# Side chains at the interface of a minibinder and a GNAT family protein

The target, a bacterial GNAT family protein: MKTHIILNLEGTYYLSEVLPHDKPSYLEHFKEKQIYDQTLNIPFPYTEANADWWINYVTESTLKIGKPIHWAIRNSDGKLIGGIGLNDFEIGKSYKTELGYWLAKPFWNKGIMTNAVKAVTDLGLNEYGLIRITAHVFDFNIGSAKVLEKAGYSLEGILRKNYQKDGKIFDGKLYAIVKE

The starting minibinder, 93 residues long: MEKTREEKFFEYLLRFADSIMNSMSLEEVKKMENAYDYIDKILEEMKKFAKSLGLDKYFKKVEKEMEKKIEEQMKEFLEERGVDPEKVMKKRR

Backbone model:
Amino acid sequence: MKTHIILNLEGTYYLSEVLPHDKPSYLEHFKEKQIYDQTLNIPFPYTEANADWWINYVTESTLKIGKPIHWAIRNSDGKLIGGIGLNDFEIGKSYKTELGYWLAKPFWNKGIMTNAVKAVTDLGLNEYGLIRITAHVFDFNIGSAKVLEKAGYSLEGILRKNYQKDGKIFDGKLYAIVKE
Amino acid sequence: MEKTREEKFFEYLLRFADSIMNSMSLEEVKKMENAYDYIDKILEEMKKFAKSLGLDKYFKKVEKEMEKKIEEQMKEFLEERGVDPEKVMKKRR
């Protein structure tokens, strides 16, 4: 039974399912406001109740589907340094889903997220029966857009004034990868 | 034949145990004196998690079976890392 996915040649980064003991890592990493600024759905300030809600949500989604769909991105010591997941879907019935991800700031620009997106995309398209995976990014999030492009996603459109955050309105970008 | 929520939870717990074991460093594994200390910690975390999901009654029913599966997982984990299970997996006490 394989429970982790290696992300780099050195084997120092990997994916494994989110676990309840990851709660302190969420609380630590989400003190960084820039993660909030660049994501759609992570609250700020981040609270213990937020972490409890997320861990319960991820677990219930996994039990509903019966397969892993939310992963921690882990350092070599097993500590959660990021997250990546597929929105709820029914394996064997659903043909599409949405991808979401984040990475703690010290680990940016090392190819980690690109490899995580490639691995989860491969799993979704080739093992979970998905034909289409989408991802939404703020138009100013150049790093996330580059990650998706390197992972083979194509820009499908600009979502004009689609997001509001801290009293500001932003455009978004819709990326997708489609199995031919 | 669709699996019940309980059956899916049992399978989830097997992955839970494997993930916790795989987070151990080689240094921790080589220092290990009694693997049952770790197995007991894993089972206690499973018990707490089962309660938070409303599955504590179910976990009570399957706890002995789960422990047996975790013992099997620990043996394989130790062997893969060059540790003789017989040296660290003796009977409790």

The site runs from the target's N-terminal M1 and T3, past E17, L19, P20 and H21, to a helix bearing T59, E60 and L63. The binder meets it mainly through helix 1, with F49 and L53 reaching in from helix 3.

All structures, and all effects on binding, are computed rather than measured. Each round makes one or two replacements in the working design, the best binder so far.

## Round 1: F49G+Q73K

What follows from F49G+Q73K? Predicted affinity decreases, so the starting sequence stays. Binder F49 rests against target P20 and T59, whereas glycine has no side chain to offer them and may also loosen helix 3. In helix 4, Q73K removes a faint contact with target M1. The glycine is the likelier cause, though neither replacement is tested alone.

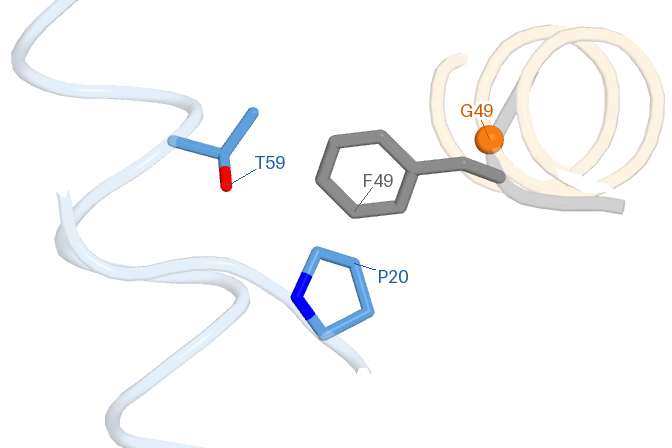
F49G beside target P20 and T59, with the old side chain in gray, the new residue in orange and the target's residues in blue. Dashes in these pictures mark polar contacts in a single prediction; the discussion ignores those that don't recur across predictions.

## Round 2: R5D+I20Y

How does the binder fare with R5D+I20Y? The predicted effect is negative, and the pair is dropped. Binder R5 forms a salt bridge with target E60; aspartate, short and negatively charged like E60, makes no lasting contact. Binder Y20 meets target H21 just as isoleucine does, which points to the broken bridge as the more probable cost.

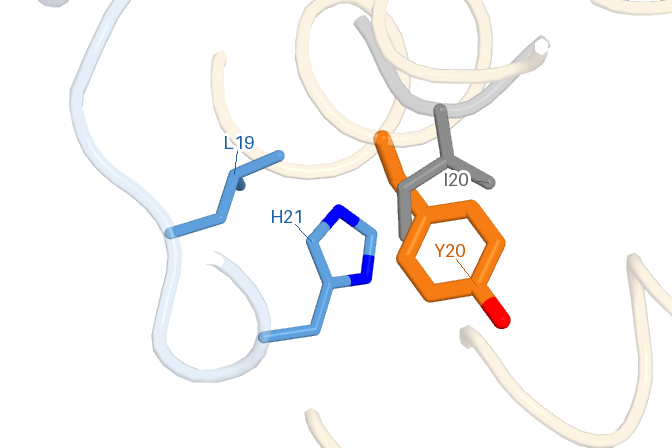
I20Y with target L19 and H21.

## Round 3: Y12W+Q73V

Does Y12W+Q73V help or hurt? It lowers predicted affinity and is set aside. Binder Y12 lies against target T59 and L63. Tryptophan keeps T59, trades L63 for T62 and hydrogen-bonds to target E17. However, binder R15 loses target P68 and binder F16 loses target P20, suggesting that the larger ring displaces its neighbors. Q73V, which gives up a light touch on target M1, may contribute.

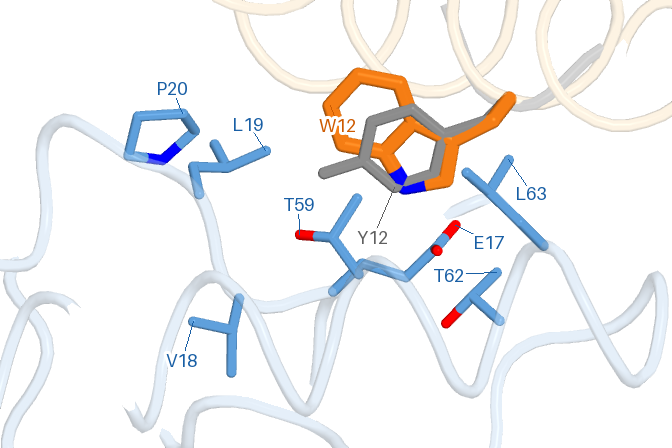
Y12W among target E17, L19, P20, T59, T62 and L63.

## Round 4: N22Q+F49L

What does N22Q+F49L do? Predicted affinity increases, and both replacements enter the working design. Binder Q22 only grazes target T3, H4 and Y14, as asparagine does, and L49 sits more loosely against target P20 and T59 than phenylalanine. Elsewhere, binder Y12 gains target T62, while target L63 exchanges binder K8 for binder L53. These shifts do not clearly explain the gain.

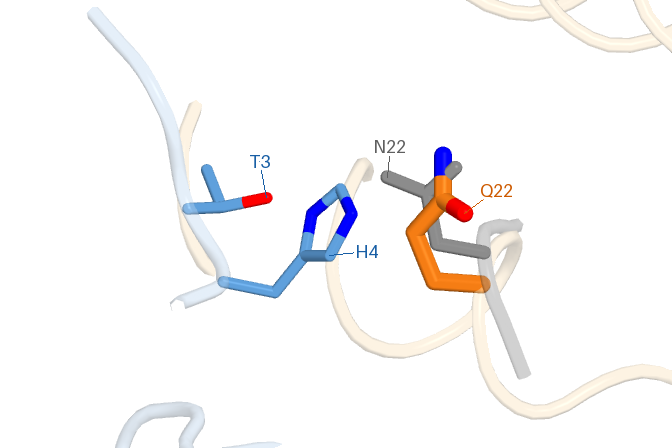
N22Q near target T3 and H4.

## Round 5: R5L+E11T

Which way does R5L+E11T move the prediction? Expected affinity decreases, and neither replacement is kept. Leucine cannot reproduce the salt bridge from binder R5 to target E60 and merely brushes target L63. E11T removes a marginal contact with target G66. Binder S19 now reaches target L19, apparently too little to compensate.

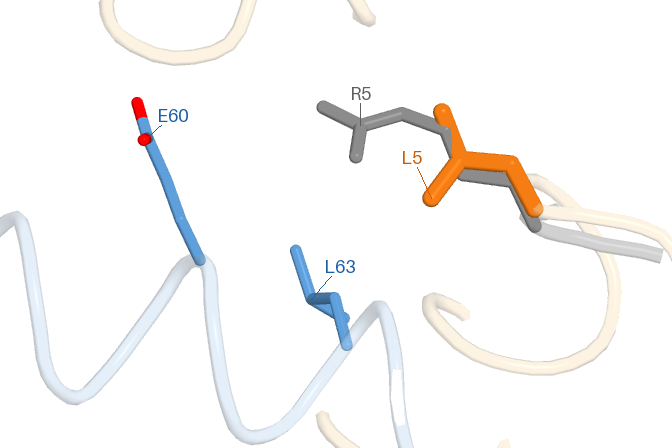
R5L with target E60 and L63.

## Round 6: R5H

What about R5H on its own? The predicted effect is negative, so arginine stays. Histidine, shorter and mostly uncharged, exchanges the bridge to target E60 for a glancing contact with target L63. Binder L53 also comes away from target T59 and E60. This single replacement supports the inference that position 5 needs arginine's reach and positive charge.

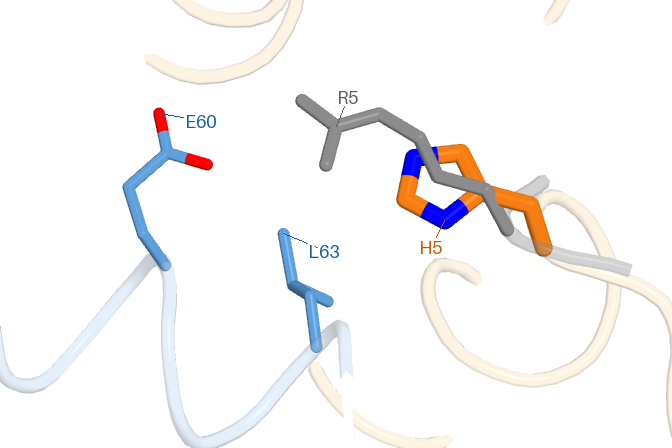
R5H beside target E60 and L63.

## Round 7: Y12R

How does the design respond to Y12R? Predicted affinity decreases sharply, and the replacement is discarded. Binder Y12 nestles against target T59, T62 and L63, but the arginine variant cannot be placed reliably, so its contacts are unknown. Burying a charge among threonine and leucine methyl groups is plausibly costly.

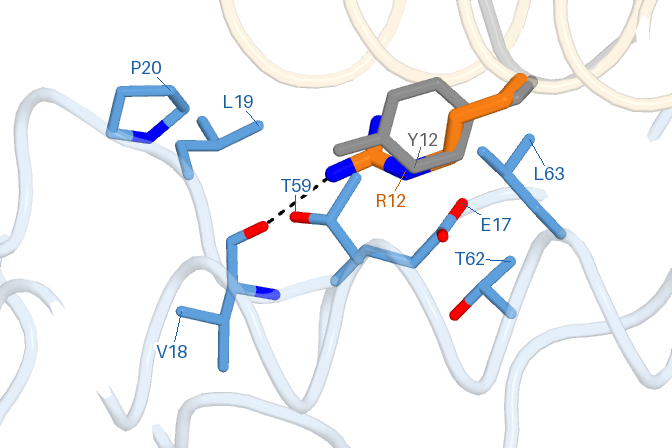
Y12R with target E17, L19, P20, T59, T62 and L63.

## Round 8: Y12I+S19D

What comes of Y12I+S19D? The pair has a negative predicted effect and is left behind. Binder I12 retains target T62 and L63 but loses T59. Binder D19 hydrogen-bonds to target T3, which serine only skims, while binder D18 loses its hold on that same threonine. Binder K8 gains target L63, and binder R15 loses target P68. Either a poor fit of the beta-branched isoleucine or competition between adjacent aspartates could be responsible.

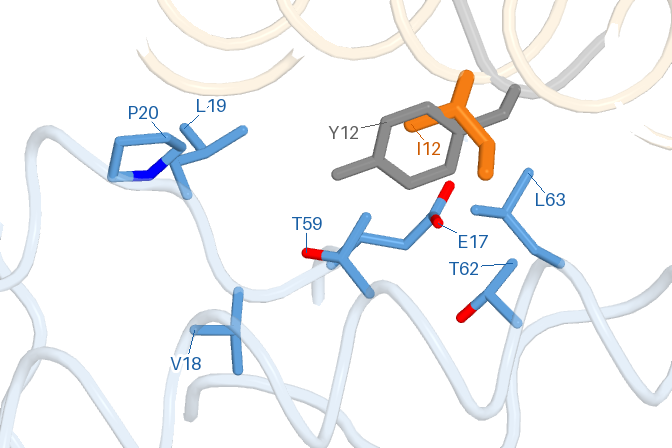
Y12I among target E17, L19, P20, T59, T62 and L63.

## Round 9: K8R+Y12L

Where does K8R+Y12L lead? Predicted affinity increases, and the working design takes both. Binder R8 keeps lysine's contacts with target G66 and the K64 backbone, and adds packing and a backbone hydrogen bond at target L63. Arginine's several hydrogen-bond donors probably suit the exposed carbonyls at this helix end. Binder L12 covers target T59, T62 and L63 as tyrosine does, and binder F16 gains target E17. The credit cannot be divided between the replacements.

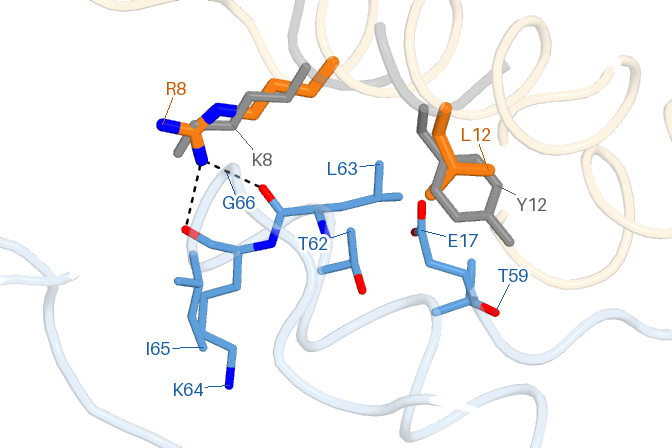
K8R+Y12L facing target T59, T62, L63, K64 and G66.

## Round 10: F16W

What is the effect of F16W? It is negative in the prediction, so phenylalanine remains. Binder F16 spans target E17, L19 and P20; tryptophan keeps only the latter two. In helix 3, binder E45 loses its packing against target H21, and binder L49 loses target T59. The bulkier ring may nudge that helix away.

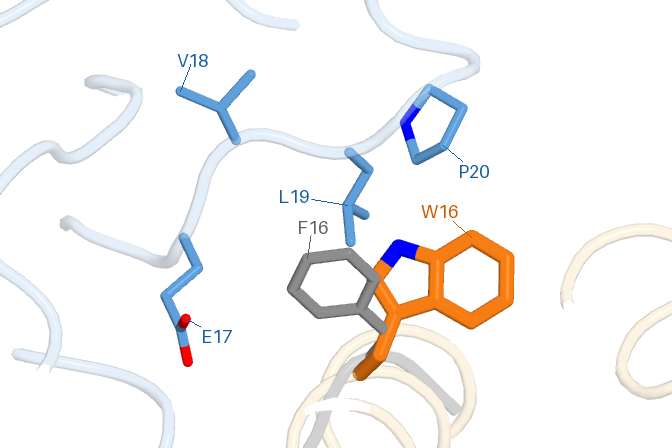
F16W against target E17, V18, L19 and P20.

## Round 11: Q22S+V29I

How does Q22S+V29I compare? Predicted affinity is essentially unchanged, and the working design stays as it is. Binder Q22 by now leans on target H4, which serine hardly reaches. Position 29, in binder helix 2, makes no sustained target contact with either side chain. Neither position appears to contribute much.

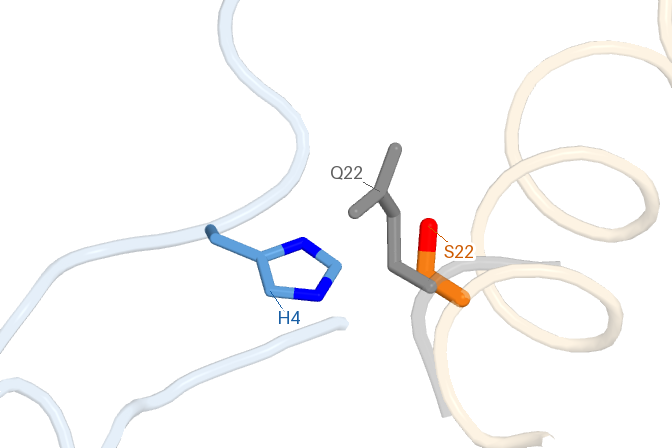
Q22S next to target H4.

## Round 12: R15Y+L49M

What happens with R15Y+L49M? A large decrease in predicted affinity rules the pair out. Binder Y15 keeps target M1 and T3, and adds target P68 and a hydrogen bond to the target's K2 backbone. It also touches target E17, but without arginine's salt bridge. Binder M49 keeps target T59 and adds P20, while binder R8 loses much of its grip around target L63, K64 and G66. The missing charge pair and loosened R8 probably outweigh the gains, though neither replacement is isolated.

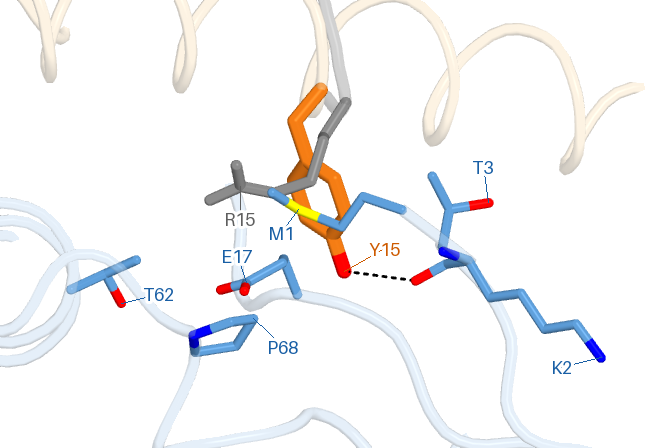
R15Y with target M1, K2, T3, E17 and P68.

## Round 13: F9Y+I20K

What does F9Y+I20K bring? The predicted effect is strongly negative, and both are rejected. In the working design, binder F9 contacts target L63, and binder I20 contacts target L19 and H21. The variant yields no trustworthy arrangement to compare. Both replacements put polar groups into largely nonpolar contacts, so either might be at fault.

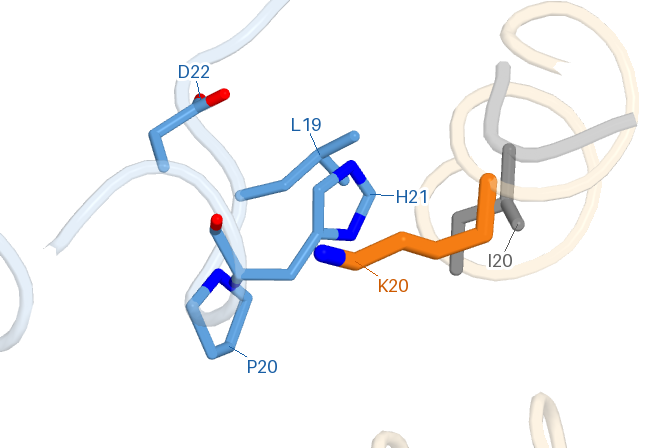
I20K, laid onto the earlier design's pose, near target L19, P20, H21 and D22.

## Round 14: L49H

How does L49H turn out? Predicted affinity increases, and histidine joins the working design. Binder L49 touches only target T59, whereas H49 fits against target P20, I55 and T59 and hydrogen-bonds to that threonine. A ring with polar nitrogens seems well matched to a surface mixing hydrocarbon and a hydroxyl. Binder F9, S19 and L53 also gain contacts, with target T59, H4 and N56 respectively.

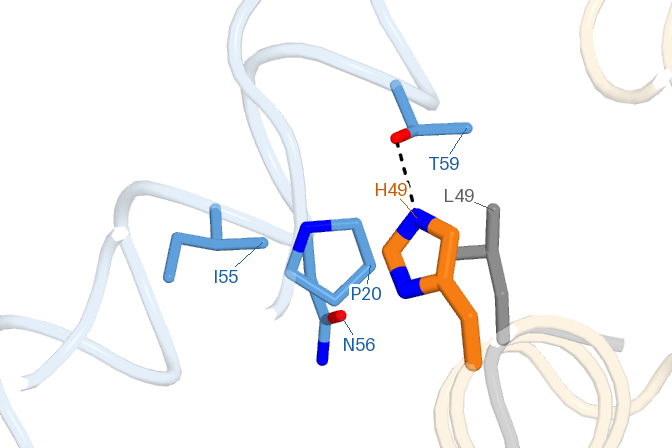
L49H among target P20, I55, N56 and T59.

## Round 15: L53S

What results from L53S? Predicted affinity decreases, so leucine is retained. Binder L53 lies along target N56, T59 and E60, while the small, polar serine scarcely reaches the latter two. Binder F9 and L12 also lose target T59, suggesting that leucine helps seat both binder helices.

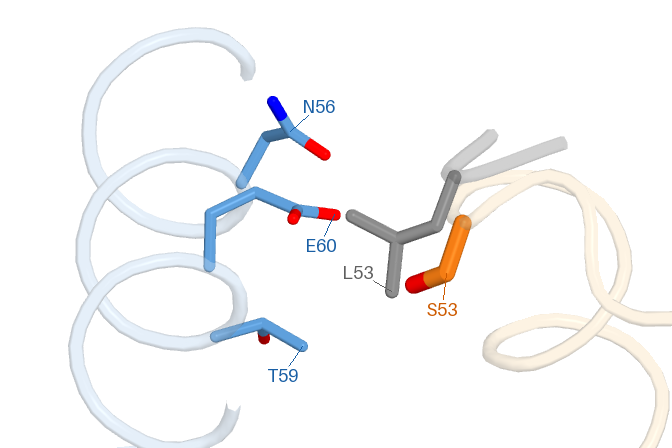
L53S beside target N56, T59 and E60.

## The resulting design

The best design overall carries K8R+Y12L+N22Q+F49H: MEKTREERFFELLLRFADSIMQSMSLEEVKKMENAYDYIDKILEEMKKHAKSLGLDKYFKKVEKEMEKKIEEQMKEFLEERGVDPEKVMKKRR

Its predicted affinity is far above that of the start, and its interface is modelled with confidence.

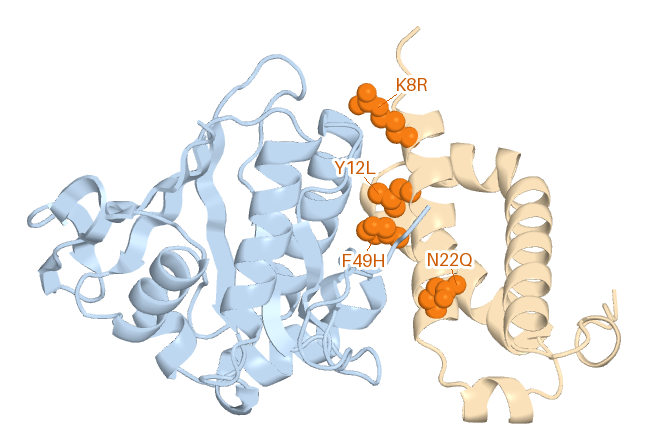
The whole final complex, with the target in pale blue, the binder in pale orange and side chains that differ from the start as orange spheres.

## What this target wants from a binder

On binder helix 1, the predictions favor arginines at positions 5 and 15, paired with target E60 and E17, and at position 8, facing the backbone of target L63 and K64. They also favor nonpolar side chains: binder F9 and L12 against the target's T59 to L63 stretch, and binder F16 and I20 along target E17 to H21. Binder D18 and S19 add hydrogen bonds to target T3 and H4.

On helix 3, the predictions favor histidine at 49, which both packs and hydrogen-bonds, and leucine at 53. Binder E45 and S52, never varied, hydrogen-bond to target H21 and N56.

The predictions argue against breaking either salt bridge, placing arginine at 12, enlarging 16 to tryptophan or shrinking 53 to serine. Tryptophan at 12, glycine at 49 and more polar residues at 9 and 20 also look unfavorable, though that evidence comes only from paired replacements.